Client: The target is the RNA polymerase sigma-24 subunit, ECF subfamily, from Cyclobacterium.

Target sequence: MKTKEFKERVISMSDRLYPMVSRMLGNAANAEDAIQEIMIKLWERRRQIKNHPNLPAFIFLTARNYCLDVIKKKKPPEDQYDAKTQLLASEPEHDSYEWQELKRNIAEVLEGLPEQQKEVMIMRDLDGMEFIEIAELTKLRVDHIRVLLSRARQQVAKELQKTYSYGKGDI

Starting minibinder: MAFFFRFPRNKEDQERFLEEAIEYLKTSGDPQAALYFMAVYLLQNGMPLREVLEIAEEFSRLLEEEEEE

Computed backbone of the complex, before any changes:
């Protein structure tokens, strides 16, 4: 894969990777640096990946694995557990109390989902992956992914309703 | 039942839905319940969570404008 083709097929995905990388690493500055490192790794393999049948999925997988390695190296001791605060990492002091509380509760509900439902919802609804890319990473059929996603969205809605059910409407 | 049962399919209808939801929920007097109610409806109608969060964030800013100016 030559430089022009690499820019058009691989580097062009930087904006698509940003939601996942920013979420996994916890801030924008780390995400920009990580995307640069991911692009270097993909460039080194550009000849092997040229004919990959699902190149976008491979790029997402490469990016996710990079982020997991970064997290593993920086993971605090086991007595400092803080994983759930990263799912919706955007809590600036400018946000309203109501908005901050909703974000926190959604993150808690997401952590409590069955693993496959949580994984699919994060990949689709937060990270912006397409179904065929999710299928490649999870080894699930697209039909199954659609069912899991529908269940995940309904479960999040149900749990939010329990958390703040004041009888303001029928849900 | 609230008038925003129907999930908007296009951006113009989504903006109108948001405006109507804000008007309705202001009369309830509970902005936190309004945010949760809106998020629940949007999720139940199949809106991706990131879009739900974007709409909720915009709604929360509009509520602050009413309170703080």
């Amino acid at each position: 894969m030559k430089t022009k083709e690499f820019k058009e097929r691989v580097i062009s995905m930087s904006d698509r990777l940003y939601p996942m990388v920013s979420r996994m690493l916890g801030n924008a500055a780390n995400a920009e640096d990580a995307i640069q490192e991911i692009m270097i790794k993909l460039w080194e393999r550009r000849r092997q990946i040229k004919n990959h049948p699902n190149l976008p999925a491979f790029i997402f997988l490469t990016a996710r694995n990079y982020c997991l390695d970064v997290i593993k190296k920086k993971k605090p001791p086991e007595d400092q557990y803080d994983a759930k605060t990263q799912l919706l990492a955007s809590e600036p002091e400018h946000d309203s109390y109501e908005w901050q509380e909703l974000k926190r509760n959604i993150a808690e509900v997401l952590e409590g989902l069955p693993e496959q439902q949580k994984e699919v919802m994060i990949m689709r609804d937060l990270d912006g992956m397409e179904f065929i890319e999710i299928a490649e990473l999870t080894k699930l059929r697209v039909d199954h992914i659609r069912v899991l996603l529908s269940r995940a969205r309904q479960q999040v809605a149900k749990e939010l309703q329990k958390t703040y059910s004041y009888g303001k409407g029928d849900i | 039942m609230a008038f925003f049962f129907r999930f908007p399919r296009n951006k113009e209808d989504q903006e109108r839905f948001l405006e109507e939801a804000i008007e309705y929920l202001k009369t309830s007097g509970d902005p936190q319940a309004a945010l949760y109610f809106m998020a629940v409806y949007l999720l139940q109608n199949g809106m991706p969570l990131r879009e739900v969060l974007e709409i909720a964030e915009e709604f929360s800013r509009l509520l602050e404008e009413e309170e703080e100016e």

Consultant: All structures and binding outcomes here are computed predictions, not measurements.

Client: The first variant is A39N/L49I. Binder A39, in helix 2, touches target L102, while binder L49, in helix 3, sits against target I106, L110, M121, D125 and L126. Is it worse at binding than the starting baseline?

Consultant: Yes, it is predicted to be far worse, and the baseline stays. No reliable bound arrangement emerges. A polar asparagine may suit the greasy L102 poorly, or isoleucine may have the wrong shape, but their effects cannot be separated.

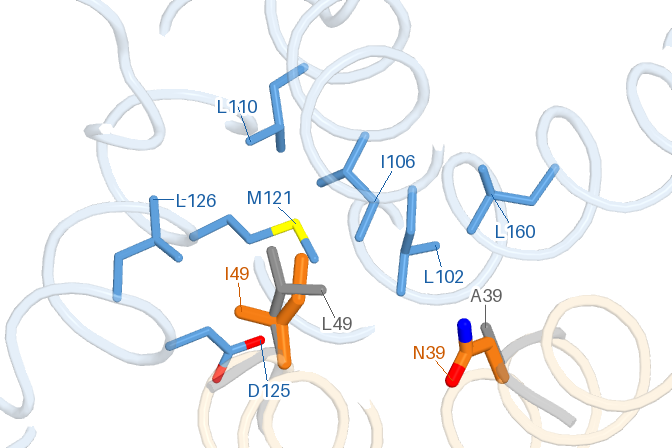
A39N/L49I near target L102, I106, M121 and L126, with old side chains gray, new ones orange and target residues blue. Only one of the repeated predictions is pictured each time, with dashes for its possible hydrogen bonds; the text goes by what most predictions agree on, which may be fewer bonds.

Client: Binder P48, in the loop before helix 3, rests on target D125. Is P48K likely to make the binder stickier?

Consultant: No, predicted binding is about unchanged, so proline stays. Lysine still touches D125 and also reaches target R124, where the meeting of two positive charges may offset the added contact. Binder Y36 also loses touch with target T163.

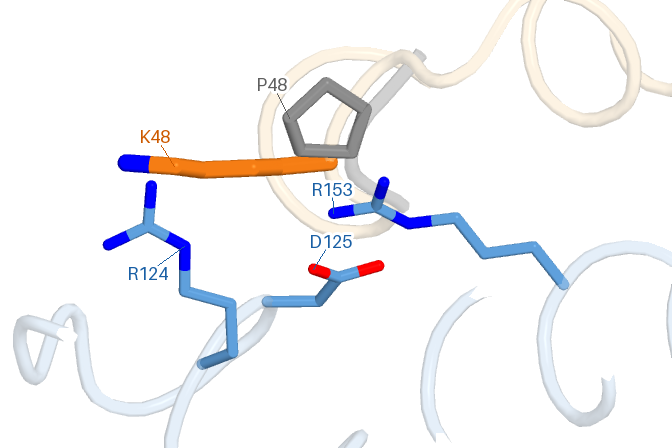
P48K with target R124, D125 and R153.

Client: Binder F37, in helix 2, lies against target I171. Does F37E loosen the binder's hold?

Consultant: No, the predicted hold becomes firmer, and F37E joins the baseline. The glutamate has no lasting target partner, so contacts don't explain the gain. Possibly this spot, near the very end of the target chain, is exposed enough to suit a charged residue better than an aromatic ring.

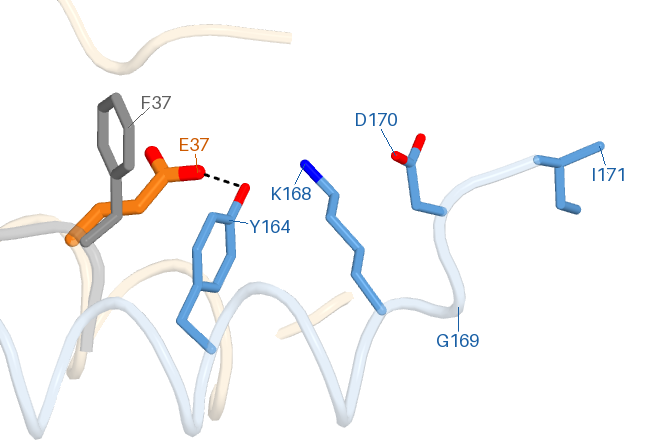
F37E with target Y164, K168 and I171.

Client: Binder L49 lies among target I106, L110, M121 and L126, with a backbone hydrogen bond to target D125. Does binding survive L49F intact?

Consultant: No, it weakens greatly in the prediction, and leucine stays. Phenylalanine keeps the same neighbors and the hydrogen bond, so no missing partner accounts for the drop. My inference is that this hydrophobic patch is selective for shape and accommodates a broad, rigid ring poorly.

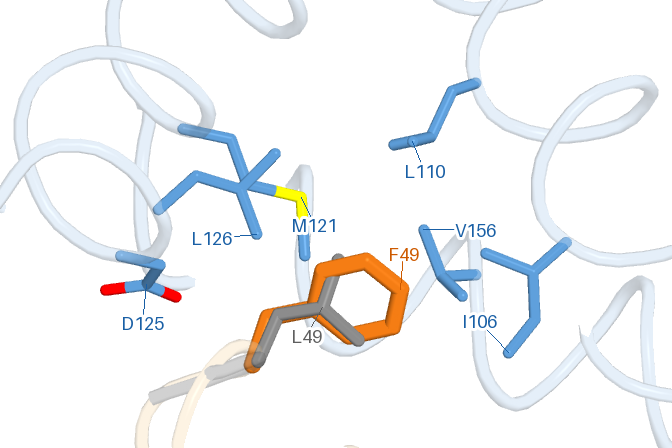
L49F among target I106, L110, M121, D125 and L126.

Client: Binder V40, in helix 2, touches target A157, L160 and Q161. Binder R50, in helix 3, touches target P19 and L126 and hydrogen-bonds to the backbones of D125 and L126. Is V40A/R50K worse at binding than the baseline?

Consultant: No, they are predicted to be comparable, and neither mutation is kept. Alanine loses L160, while lysine retains only the backbone-to-backbone bond with D125. That bond needs no particular side chain, which may explain the tolerance.

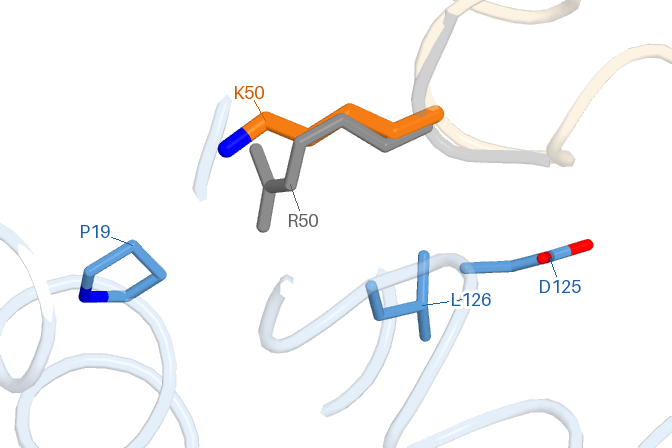
R50K with target P19, D125 and L126.

Client: Binder E64, late in helix 3, touches target S96 and hydrogen-bonds to its backbone. Is E64K likely to make the binder stickier?

Consultant: No, modelled binding is much the same, so glutamate stays. Lysine bonds to the backbone of target H94 instead. One polar contact seems to stand in for another despite the reversed charge.

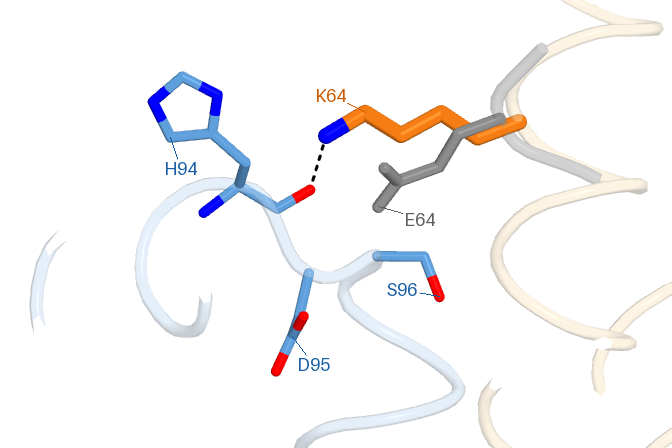
E64K with target H94, D95 and S96.

Client: Binder A33, in helix 2, meets target Y164. Does A33R reduce how well the binder holds on?

Consultant: No, the computed hold is essentially unaffected, and the baseline stands. Arginine also leans on Y164 and finds no further partner, so its length and charge apparently add little.

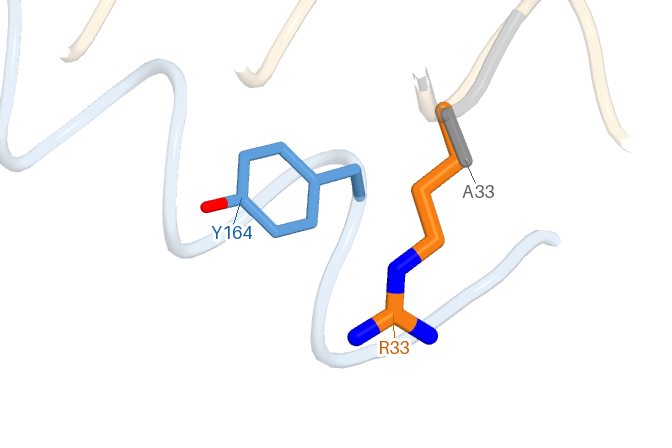
A33R beside target Y164.

Client: Does binding survive A33Q, which replaces that same alanine against target Y164?

Consultant: Yes, it is predicted to remain intact, though the mutation is not adopted. Glutamine keeps the Y164 contact too. With small, charged and neutral polar residues faring alike, this position probably has room to spare.

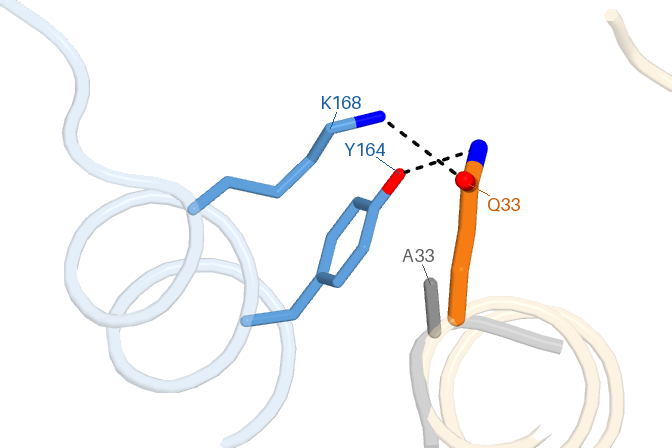
A33Q with target Y164 and K168.

Client: Binder L43, in helix 2, contacts target V156 and A157. Binder S60, in helix 3, touches target W99 and hydrogen-bonds to target S96. Is L43K/S60T worse at binding than the baseline?

Consultant: Yes, far worse by prediction, so both are dropped. The binder has no dependable placement on the target. I suspect the cost of putting lysine's charge against nonpolar side chains, but threonine's extra methyl could also contribute.

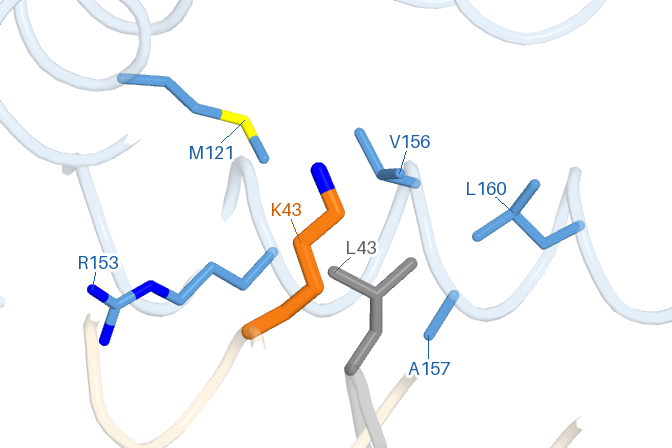
L43K with target R153, V156, A157 and L160.

Client: Binder P48 touches target D125, and binder E64 bonds to the backbone of target S96. Is P48S/E64V likely to make the binder stickier?

Consultant: No, it is expected to be less sticky, and the baseline stays. Serine keeps the D125 contact, but valine only grazes target H94 and S96. New contacts from binder L43 to target R153 and binder S60 to the S96 backbone do not rescue it. Unlike glutamate or lysine, valine has no side-chain hydrogen bonding, which may matter, though neither mutation is isolated.

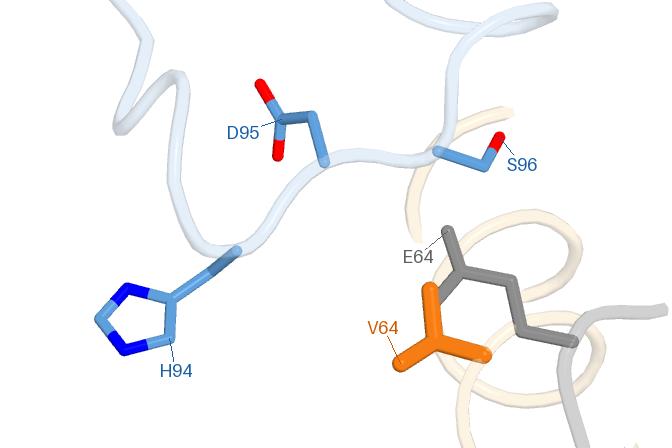
E64V with target H94, D95 and S96.

Client: Does P48A alone, at that loop contact with target D125, reduce the hold?

Consultant: No, the predicted hold is about the same, and proline remains. Alanine rests on D125 as well, suggesting that the loop does not depend on proline's rigid ring.

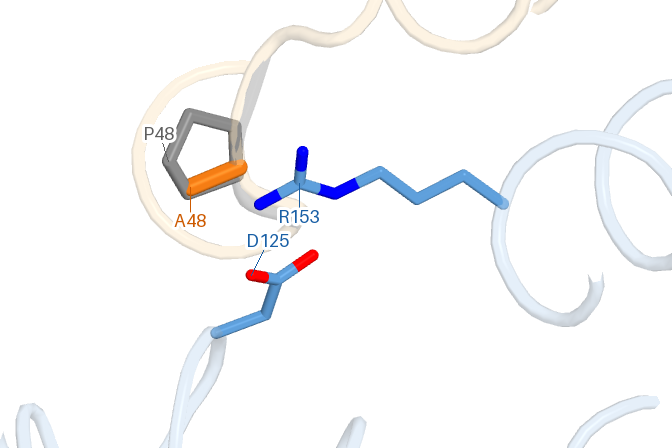
P48A with target D125 and R153.

Client: Binder V40 lies against target A157, L160 and Q161. Does binding survive V40T intact?

Consultant: Yes, modelled binding is intact but no better, so valine stays. Threonine is similar in size but carries a hydroxyl. Like alanine earlier, it keeps A157 and Q161 and gives up L160, so reaching L160 from here appears dispensable.

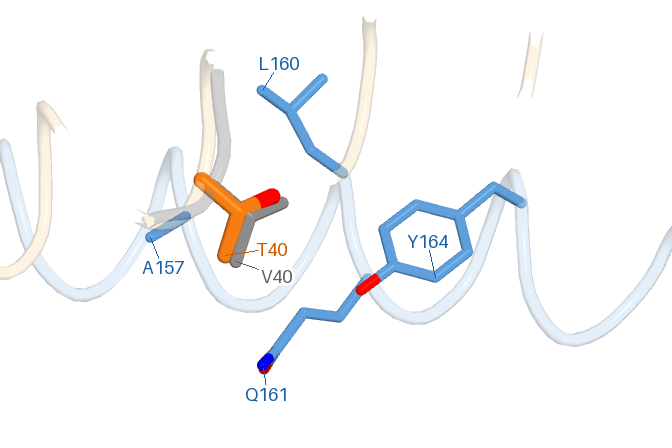
V40T with target A157, L160 and Q161.

Client: Binder A39 points its methyl group at target L102. Is the A39W variant worse at binding than the baseline?

Consultant: Yes, it is predicted to be far worse and is discarded. Tryptophan reaches target W99, L102 and L160, but binder L35 loses target E98 and L102, and binder Y36 loses its hydrogen bond to target N105. The large ring probably wedges this part of helix 2 away, gaining contacts at its neighbors' expense.

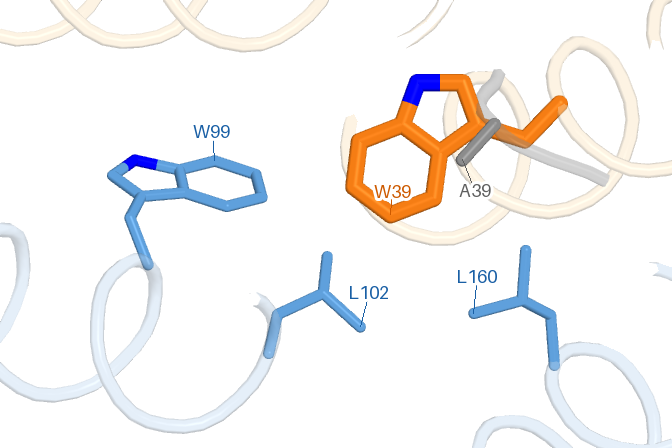
A39W with target W99, L102 and L160.

Client: Binder L35, in helix 2, touches target E98 and L102, while binder R50 engages target P19, D125 and L126. Is L35F/R50W likely to make the binder stickier?

Consultant: No, the prediction is less sticky, and neither is kept. Phenylalanine retains only L102. Tryptophan lies on D125 and preserves that backbone bond, but loses P19 and L126. Either ring may fit less well than the more flexible side chain it replaces.

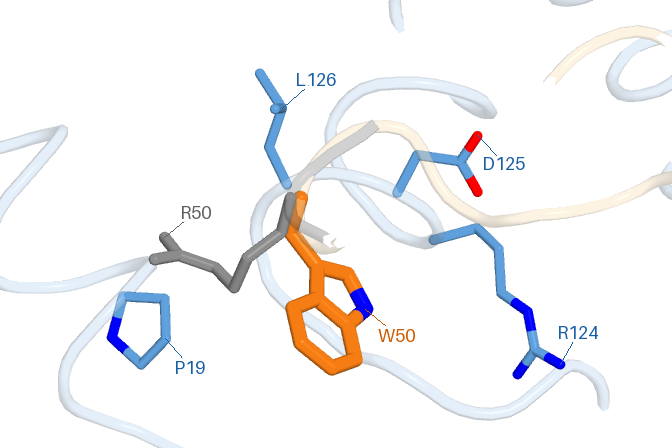
R50W with target P19, D125 and L126.

Client: Binder E37 has no stable partner, and binder L49 occupies the patch around target I106, L110, M121 and L126. Does E37A/L49T reduce the hold?

Consultant: Yes, the computed hold is greatly reduced, so the baseline stands. Alanine likewise lacks a partner. Threonine adds a hydrogen bond to target D125 but loses I106, L110 and M121. Elsewhere, binder L53 picks up I106 and binder S60 leaves target W99. A poorly filled hydrophobic patch is the likely cause, though removing the helpful glutamate may contribute.

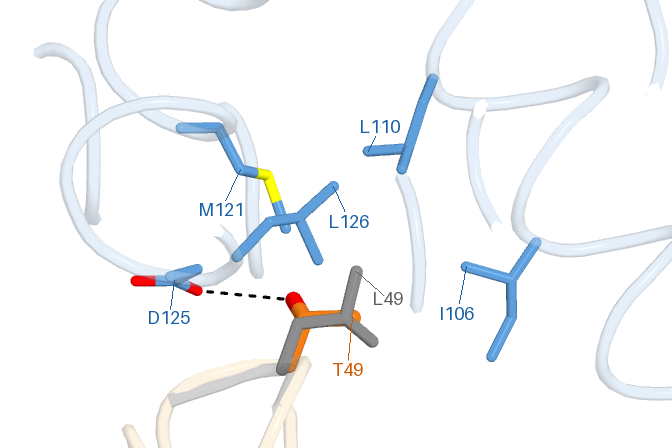
L49T with target I106, L110, M121 and D125.

Client: In helix 3, binder A56 and S60 both touch target W99, and S60 hydrogen-bonds to target S96. Does binding survive A56V/S60D intact?

Consultant: Yes, and it is predicted to improve, so both enter the baseline. Both new residues touch W99, and aspartate bonds to the side chain and backbone of S96, despite the nearby negative charge of target D95. Binder L35 shifts from target L102 to W99 and binder L43 gains target R153, while binder L49 and R50 lose target L110 and P19, respectively. Fuller packing around W99, the added hydrogen bonding, or both could explain the gain.

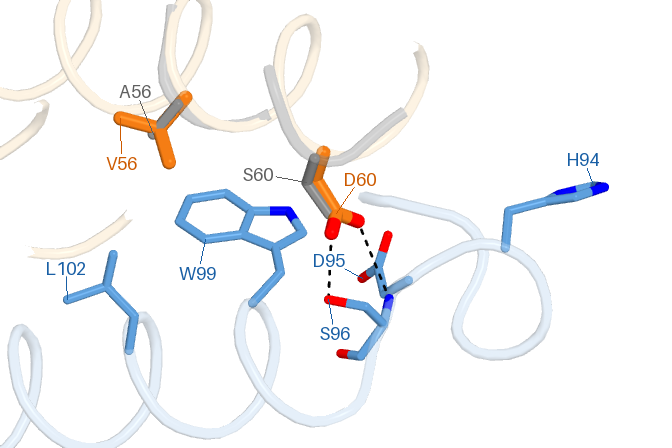
A56V/S60D with target D95, S96 and W99.

Client: In helix 2, binder Q32 touches target E98, while binder Q44 touches target A157 and has a backbone hydrogen bond with target Q154. Is Q32R/Q44R worse at binding than the baseline?

Consultant: Yes, predicted binding is far worse, and the pair is dropped. Binder R32 only brushes target S96 and E98, and binder R44 trades the Q154 bond for one to target Q161. Binder L35 loses target E98 and W99, and binder Y36 loses its bond to target N105, although binder L49 and R50 gain contacts. The start of helix 2 may be dislodged, even though arginine beside a glutamate looks attractive.

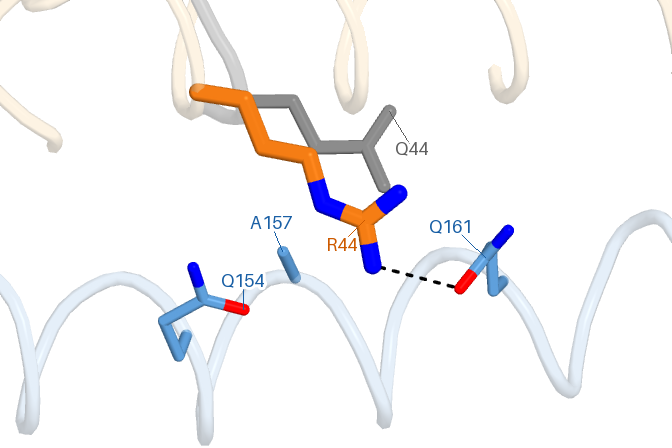
Q44R with target Q154, A157 and Q161.

Client: Is Q44R alone, replacing the glutamine at target Q154 and A157, likely to make the binder stickier?

Consultant: No, predicted binding is about unchanged, so glutamine stays. Arginine keeps both contacts, while binder L49 regains target L110 and binder L43 loses target R153. This points to Q32R, alone or in combination, as the source of the previous drop.

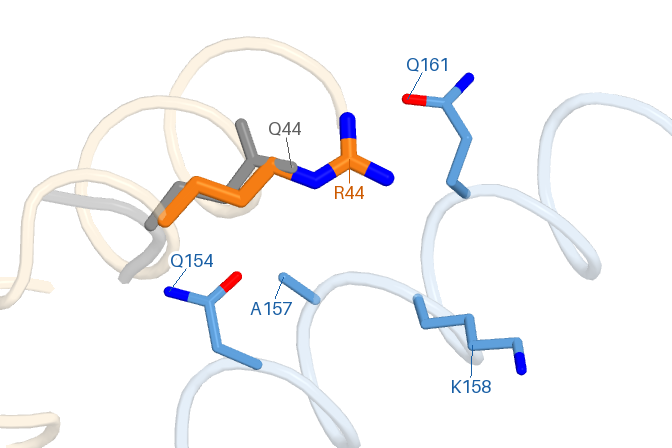
Q44R with target Q154, A157, K158 and Q161.

Client: Binder L35 now lies against target E98 and W99. Does L35R loosen the hold?

Consultant: No, the modelled hold is comparable, and leucine stays. Arginine keeps E98 but not W99. Binder Q32 gains a bond to the E98 backbone, while binder L43 and D60 lose packing against target R153 and S96, respectively. Attraction to the acidic E98 may balance those losses.

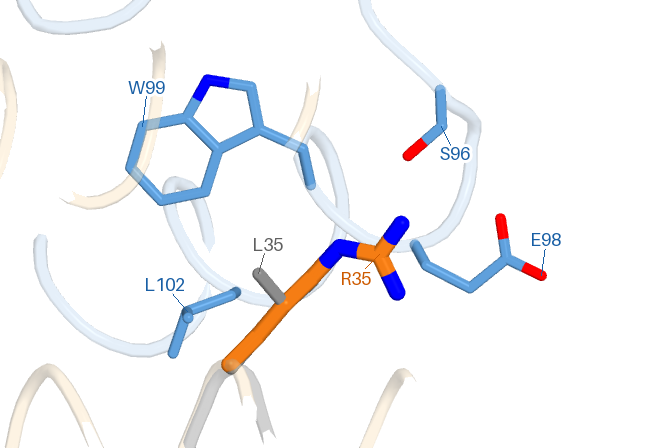
L35R with target E98, W99 and L102.

Client: Which design comes out best overall?

Consultant: The one carrying F37E/A56V/S60D. It is predicted to bind far better than the start, with a confidently modelled interface.

Its sequence: MAFFFRFPRNKEDQERFLEEAIEYLKTSGDPQAALYEMAVYLLQNGMPLREVLEIVEEFDRLLEEEEEE

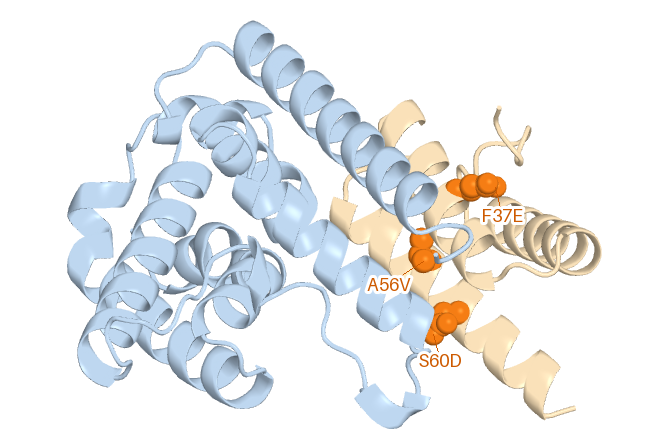
The whole final complex, with the target pale blue, the binder pale orange and the F37E/A56V/S60D side chains as orange spheres.

Client: What does this target want from a binder?

Consultant: The predictions favor closely fitted nonpolar side chains bordered by hydrogen bonds. On the binder, that means leucine at 49 for the patch around target I106, M121 and L126, a small alanine at 39, and probably leucine at 43 against target V156 and A157. Binder Y36 is never varied, but its bond to target N105 disappears in two large predicted losses, so it looks worth preserving.

They also favor binder V56 and D60 together, facing target W99 and S96, and glutamate over phenylalanine at 37. Binder positions 33, 40, 44 and 48 tolerate some change, as do 35 with arginine and 50 and 64 with lysine.

The clearest things to avoid are tryptophan at 39 and phenylalanine at 49. On the less direct evidence of paired mutations, the predictions also disfavor asparagine at 39, isoleucine or threonine at 49, lysine at 43, arginine at 32, valine at 64, and aromatic rings at 35 and 50 together.